# Redesigning a Minibinder Against a HicA Toxin

The target is a bacterial HicA family toxin from a type II toxin-antitoxin system: MSSLPSVSGMDAIRAFAAHGFELDRVTGSHHILKKDGHAYLLSVPVHGNQSLKSGTLRGLIRASGLTVDQFREALG

The starting design is a 74-residue minibinder: SLLEFIDELYDKVTDEDIKSVIFMYKINVEDGNEDYSVDEGISLFKDFASEDVSEEEKEEAKEILELLKEYKEQ

Computed backbone of the complex, before any changes:
């Protein structure tokens, strides 16, 4: 059972990119990611190297359809 | 409209985690799932409220759920 990692928005974007999520557009500080065949867009807030809040990251991982373990492995 | 309703929710909420979830909901509504419904929003905030989050965040998510349900009934 893996704990939720502490990562920046850009780190999370890189991890989602490994699973096929591509940048669709940027709106304010949010990077909007899209994956063909997946129902939901991801909205990742990016604030330099600041870590994402845990609730935000949990919501992103859930919307992505990944498990926490898959997300952690994609971080490298 | 639903987007105007979502924008009002976003402006009212102060919790950063909940604001991020509302914004994600907004983007999904904007990006043209023509059948994207209030039900998907309800599911999203139900999932957030089921996470191991603070009691304050659960209460705020429940308030958002009730507002979405009211919107649906219109």
């Amino acid at each position: 059972m893996s704990s939720l990692p502490s990562v920046s928005g850009m780190d999370a974007i890189r991890a989602f990119a490994a699973h096929g999520f591509e940048l669709d557009r940027v709106t304010g500080s949010h990077h909007i990611l899209k994956k063909d065949g997946h129902a939901y867009l991801l909205s990742v807030p990016v604030h330099g190297n600041q870590s994402l809040k845990s609730g935000t990251l949990r919501g992103l991982i859930r919307a992505s359809g990944l498990t926490v373990d898959q997300f952690r492995e994609a971080l490298g | 409209s639903l987007l105007e309703f979502i924008d009002e929710l976003y402006d009212k909420v102060t919790d950063e985690d909940i604001k991020s979830v509302i914004f994600m909901y907004k983007i999904n509504v904007e990006d043209g799932n023509e059948d994207y419904s209030v039900d998907e929003g309800i599911s999203l905030f139900k999932d957030f409220a089921s996470e191991d989050v603070s009691e304050e965040e659960k209460e705020e998510a429940k308030e958002i759920l009730e507002l979405l349900k009211e919107y649906k009934e219109q």

The target site spans strands (T27, H30, I32, L42, S43, P45), loops (A39, Y40, L41, K53) and a helical surface (S54 to T56, R58 to L60, R62, A63). Each mutant alters the working design, meaning the best binder so far. All structures and binding outcomes are computed, and none has been checked by experiment.

## Mutant 1

Binder N28 rests against target Y40 and L41 and hydrogen-bonds to the L41 backbone. With N to V at position 28, is predicted binding stronger or weaker?

Prediction: Weaker. No reliable pose emerges, probably because valine's side chain cannot make that hydrogen bond.

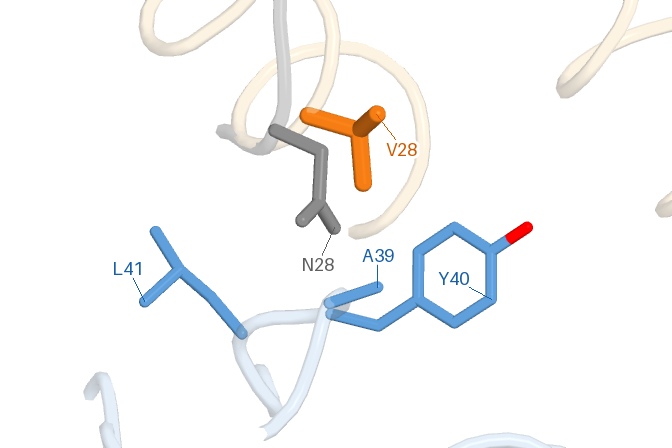
N to V at position 28 beside target A39, Y40 and L41, with the old side chain gray, the new one orange and target residues blue. Only one of the repeated predictions is pictured each time, with dashes for its possible hydrogen bonds; some don't hold up in repeat predictions, and the text doesn't count them.

## Mutant 2

Binder D31 touches target L41, binder S50 has no steady partner, and binder E51 meets target R58. How is modelled binding affected by D to M at position 31, S to Y at 50 and E to Y at 51?

Prediction: Hardly at all, so the working design stays. Methionine keeps the L41 contact, while neither tyrosine settles against the target.

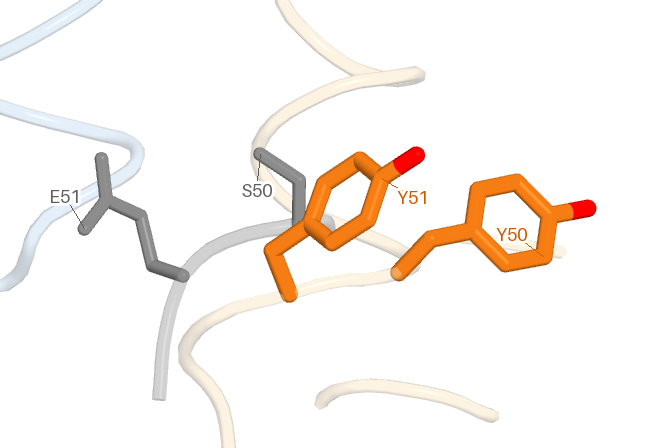
S to Y at position 50 and E to Y at 51, with no target residue close enough to draw.

## Mutant 3

Binder I27 lies against target I32 and L41. If you try I to V at position 27, what do you anticipate?

Prediction: Essentially no change. The shorter valine keeps only L41, suggesting that contact with target I32 is dispensable here.

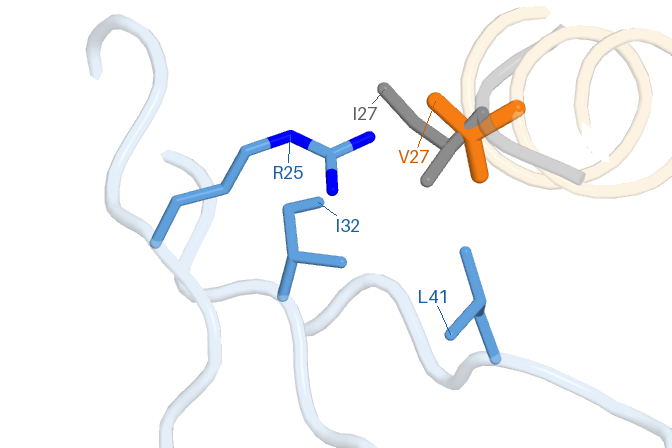
I to V at position 27, with target R25, I32 and L41.

## Mutant 4

Binder F48 covers target G55, while binder E16 and D52 lack steady contacts. Do E to R at position 16, F to H at 48 and D to E at 52 strengthen or weaken predicted binding?

Prediction: They weaken it, leaving the binder's placement uncertain. Histidine may cover glycine poorly, or arginine may repel target K53, but the causes cannot be separated.

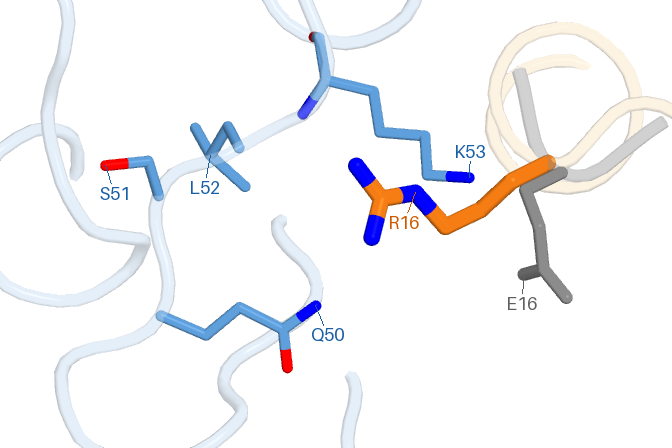
E to R at position 16, with target Q50, S51, L52 and K53.

## Mutant 5

Binder E51 leans on target R58. How does E to S at position 51 affect modelled binding?

Prediction: It doesn't, really. Serine only grazes R58, so the glutamate's contact seems to contribute little.

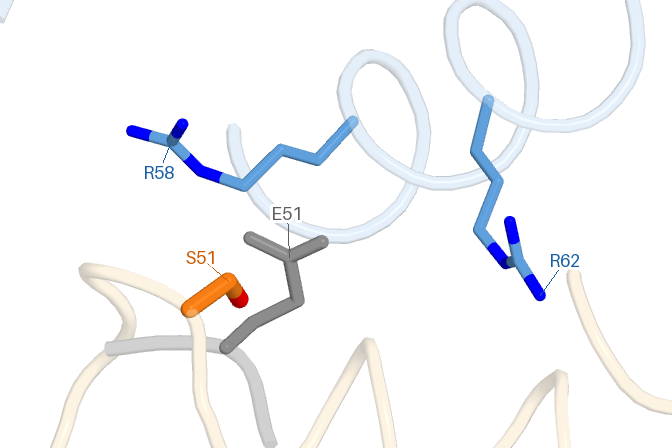
E to S at position 51, with target R58 and R62.

## Mutant 6

On helix 2, binder M24 contacts target S43, G59, L60 and A63, while binder I27 and N28 together cover target I32, Y40 and L41. What would you expect from M to F at position 24, I to S at 27 and N to G at 28?

Prediction: A decline, with no dependable pose. Crowding by phenylalanine, lost side-chain contacts and a helix loosened by glycine are all plausible causes.

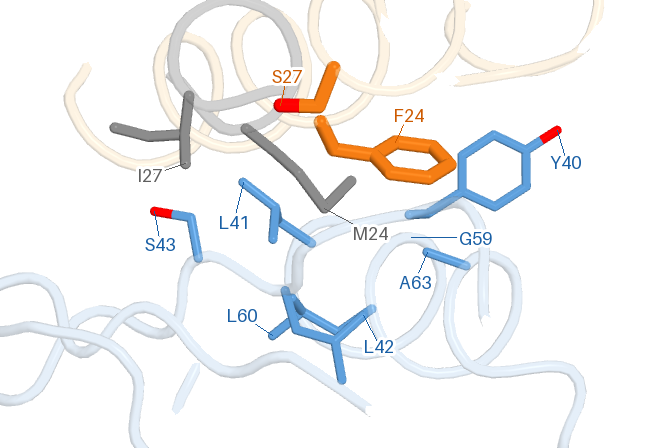
M to F at position 24 and I to S at 27, with target Y40 to S43, G59, L60 and A63.

## Mutant 7

Binder E40 brushes target Y40, and binder F48 and E51 meet target G55 and R58, respectively. Is predicted binding stronger or weaker with E to K at position 40, F to W at 48 and E to D at 51?

Prediction: Neither; about equal. Tryptophan and aspartate keep the old partners. Lysine packs against and hydrogen-bonds to target Y40, and binder N33 bonds to the target A39 backbone. These added contacts bring no evident benefit.

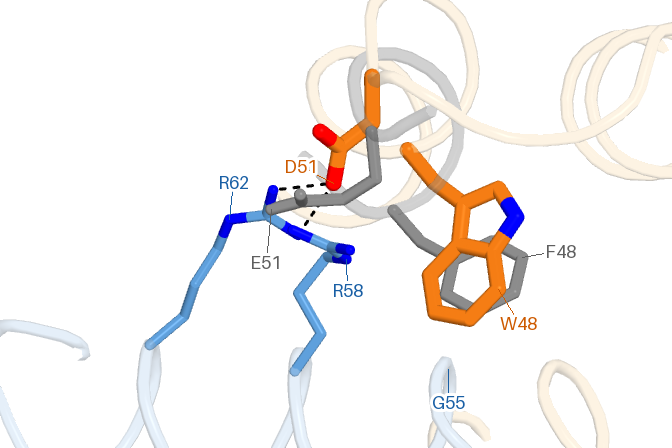
F to W at position 48 and E to D at 51, with target G55, R58 and R62.

## Mutant 8

Binder E51 reaches target R58 from a loop. How is modelled binding affected by E to T at position 51?

Prediction: Very little. Threonine touches both target G55 and R58, so a negative charge appears unnecessary here.

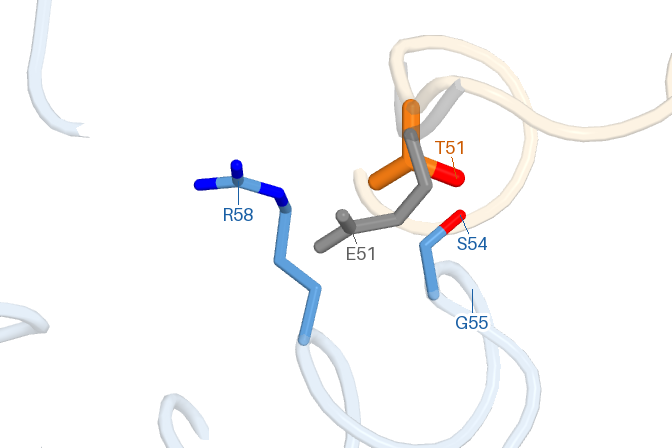
E to T at position 51, with target S54, G55 and R58.

## Mutant 9

The working design still has E51 against target R58. What do you anticipate from E to D at position 51 alone?

Prediction: Essentially no change. Aspartate leaves R58 and just skims target S54, again suggesting a tolerant position.

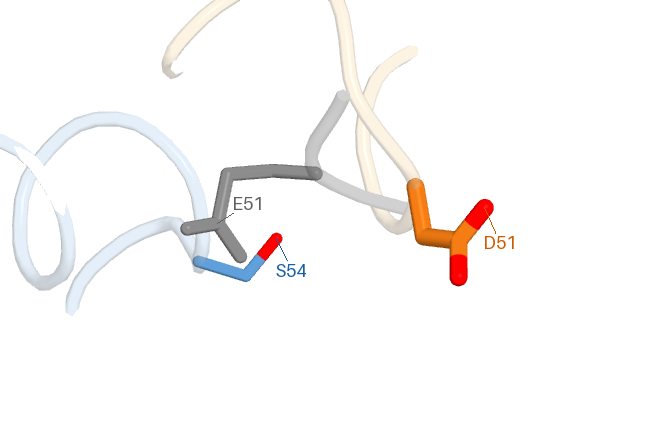
E to D at position 51, with target S54.

## Mutant 10

Binder E40, on helix 3, scarcely reaches target Y40. Does E to F at position 40 make predicted binding stronger or weaker?

Prediction: Stronger, and this becomes the working design. Phenylalanine settles against target Y40 and A63, a largely nonpolar patch that probably suits a ring better than charged glutamate or lysine.

Elsewhere, binder D17 and M24 gain packing with target T56 and L42, respectively. Binder N33 bonds to the target A39 backbone, while binder I27 eases away from target L41.

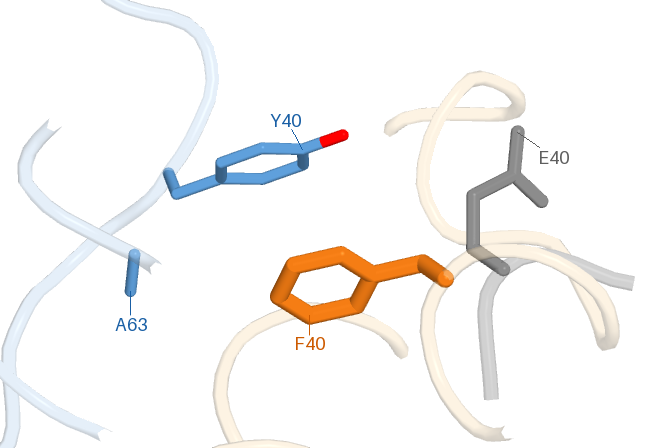
E to F at position 40, with target Y40 and A63.

## Mutant 11

Binder I27 now grazes target R25, I32 and L41. Target R62 forms a hydrogen bond with binder S43 and a salt bridge with binder D47. How is modelled binding affected by I to Q at position 27, S to T at 43 and D to R at 47?

Prediction: Very negatively, with no credible pose. Placing a positive charge opposite R62 is the likeliest cause, although that change is not isolated.

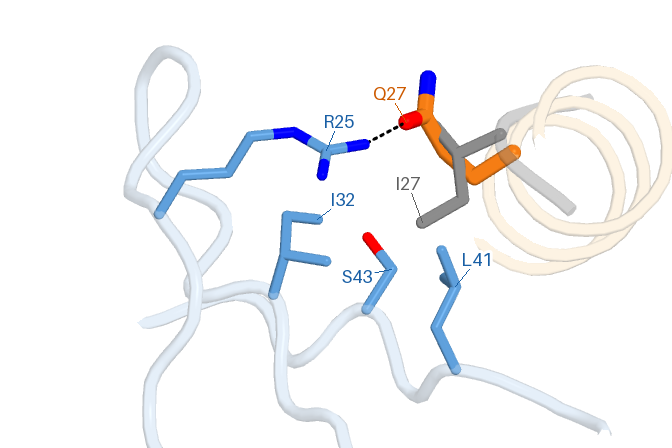
I to Q at position 27, with target R25, I32, L41 and S43.

## Mutant 12

Binder D35, in a loop, lightly touches target Y40. If you try D to F at position 35, what do you expect?

Prediction: A decline, and the docking becomes uncertain. So faint a contact does not explain this; perhaps aspartate helps shape the loop.

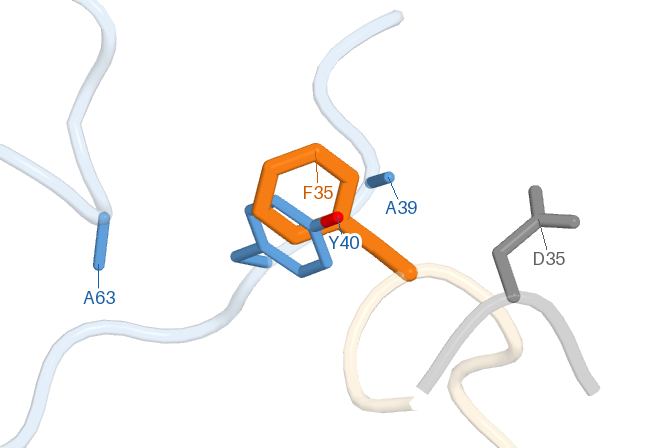
D to F at position 35, with target A39, Y40 and A63.

## Mutant 13

Binder E66, on helix 4, has no lasting target contact. With E to K at position 66, is predicted binding stronger or weaker?

Prediction: Neither. Lysine also finds no partner, so the charge reversal is probably too distant to matter.

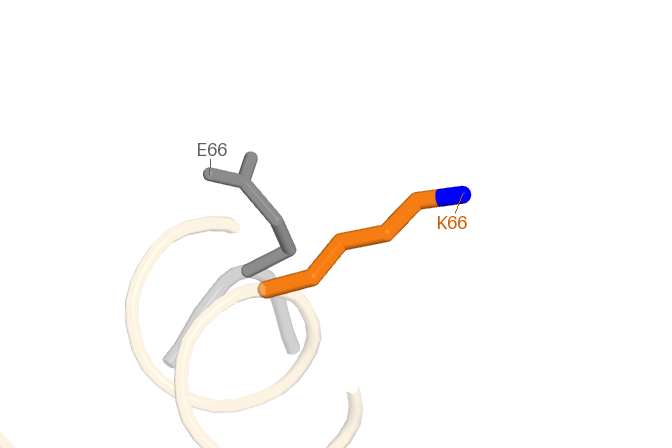
E to K at position 66, with no target residue close enough to draw.

## Mutant 14

Binder F23, D47 and F48 engage target H30, R62 and G55, respectively. How do F to Y at position 23, D to E at 47 and F to Y at 48 affect modelled binding?

Prediction: Negatively. The binder cannot be placed with confidence. Each change is conservative, but added hydroxyls or a longer acid may disturb a close fit.

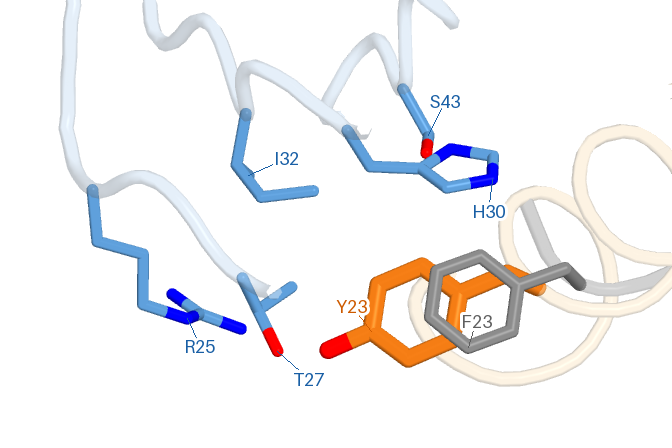
F to Y at position 23, with target R25, T27, H30, I32 and S43.

## Mutant 15

Binder E16 skims target K53, binder I27 brushes target R25, I32 and L41, and binder F40 rests on target Y40 and A63. What do you anticipate from E to P at position 16, I to T at 27 and F to Y at 40?

Prediction: A decline, without a trustworthy pose. Proline may distort helix 2, and the other changes bring polarity to nonpolar contacts.

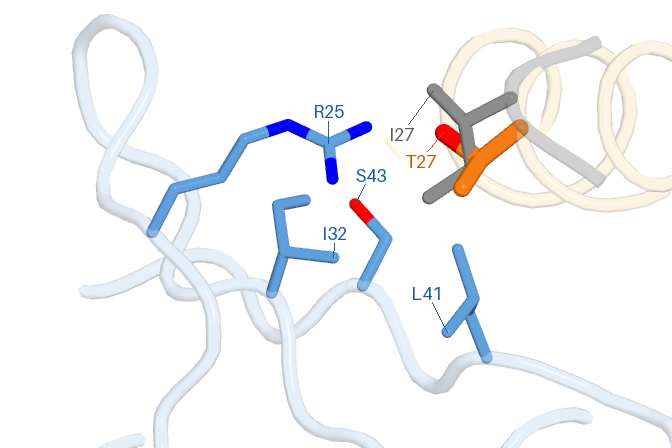
I to T at position 27, with target R25, I32, L41 and S43.

## Mutant 16

Binder N33 hydrogen-bonds from its loop to the target A39 backbone. Does N to H at position 33 strengthen or weaken predicted binding?

Prediction: Neither; about equal. Histidine preserves the bond, which may explain the tolerance. It also packs against A39, and binder I27 regains target L41, without clear benefit.

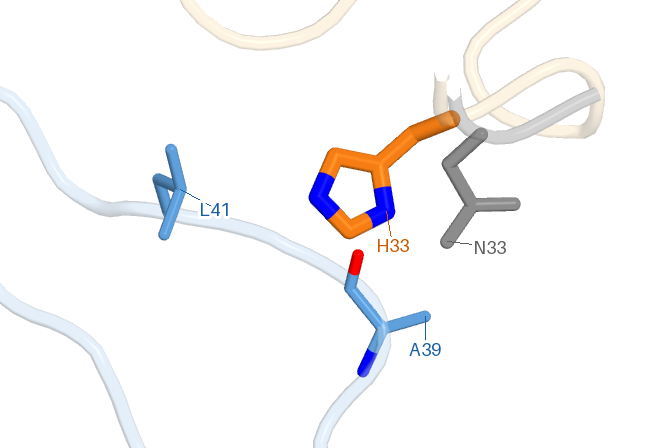
N to H at position 33, with target A39 and L41.

## Mutant 17

Binder E16 makes only glancing contact with target K53. How is modelled binding affected by E to L at position 16?

Prediction: Negatively, and no convincing pose appears. Glutamate may attract K53 even without close packing, which would fit the declines in the mutants carrying arginine or proline here.

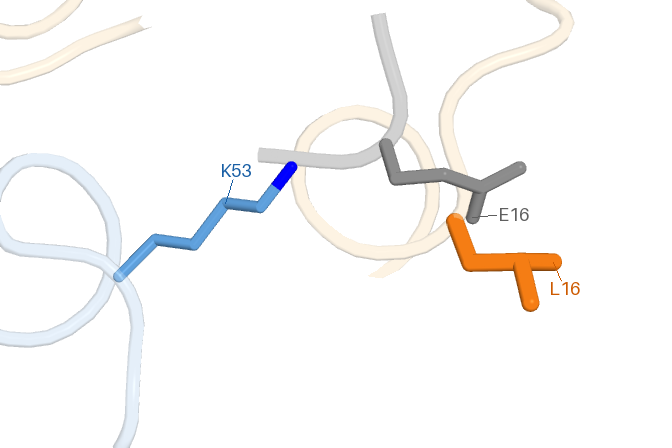
E to L at position 16, with target K53.

## Mutant 18

Binder S20 grazes target H30, P45 and T56. Binder M24 contacts target L42, S43, G59, L60 and A63, and binder E51 now forms a salt bridge with target R58. What would you expect from S to N at position 20, M to L at 24 and E to S at 51?

Prediction: A large improvement, and all three changes enter the working design. Asparagine packs against target H30 and T56 and hydrogen-bonds to T56. Leucine keeps methionine's partners except target S43, while serine merely brushes target S54, G55 and R58.

Binder E16, F23 and I27 gain packing with target K53, S43 and L41, respectively. Binder D17 loses packing with target T56, and binder D31 loses a salt bridge to target R25. Since serine at 51 alone makes little difference earlier, the gain probably comes from position 20, 24 or both.

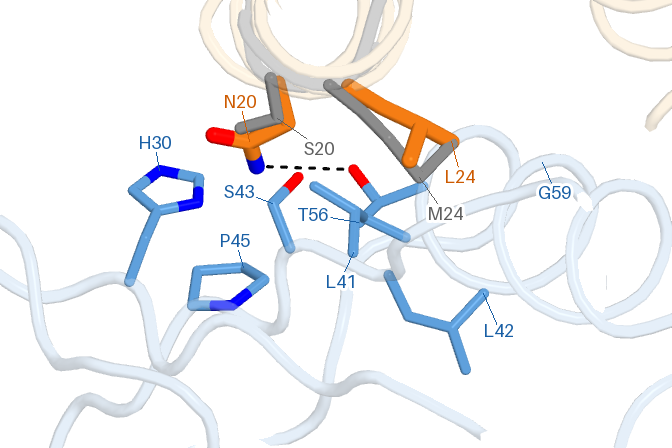
S to N at position 20 and M to L at 24, with target residues including H30, L42, T56 and G59.

## Mutant 19

Binder S43 sits against target R62. With S to A at position 43, is predicted binding stronger or weaker?

Prediction: Neither, so serine stays. Alanine keeps the contact, suggesting that the hydroxyl is dispensable.

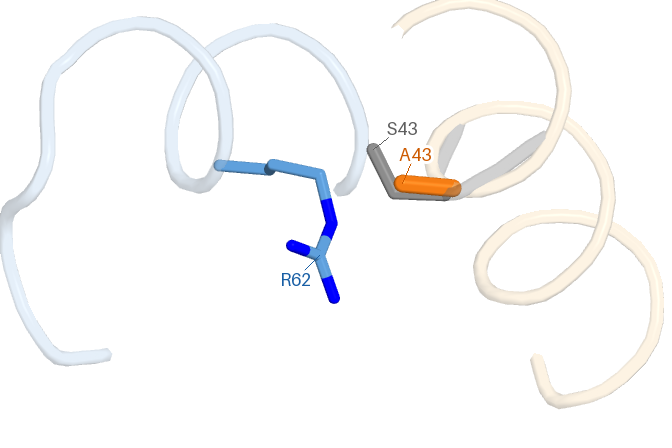
S to A at position 43, with target R62.

## What this target wants

The best design is mutant 18, predicted to bind far better than the start. It carries S to N at position 20, M to L at 24, E to F at 40 and E to S at 51.

Its sequence is: SLLEFIDELYDKVTDEDIKNVIFLYKINVEDGNEDYSVDFGISLFKDFASSDVSEEEKEEAKEILELLKEYKEQ

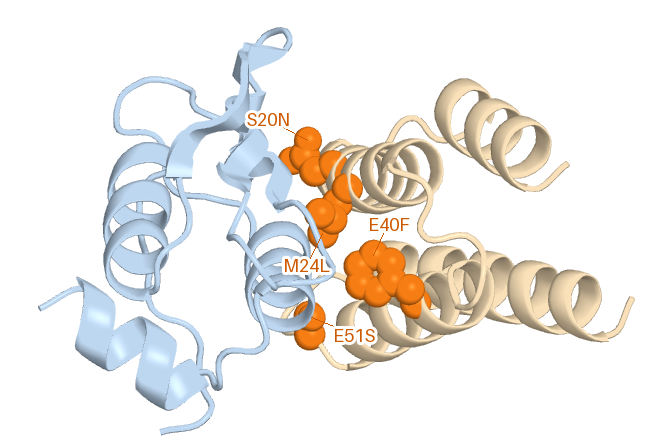
The final complex, with the target pale blue, the binder pale orange and side chains that differ from the start as orange spheres.

On binder helix 2, the predictions favor a nonpolar center with polar anchors on either side. Binder L24 fits against target L42, G59, L60 and A63, while binder F23 and I27 cover the strands. Binder D17 and N20 hydrogen-bond to target T56, and binder N28 to the target L41 backbone. An acidic residue at binder position 16 appears to suit target K53.

On helix 3, they favor phenylalanine at position 40 against target Y40 and A63. They also support keeping an aspartate at 47 opposite target R62 and a nonpolar ring at 48 over target G55, though neither position is varied alone. Binder positions 51 and 66 are forgiving.

The predictions argue against swapping binder E16, N28 or D35 for hydrophobic residues and, more tentatively, against helix breakers in helix 2 or positive charges facing target K53 and R62.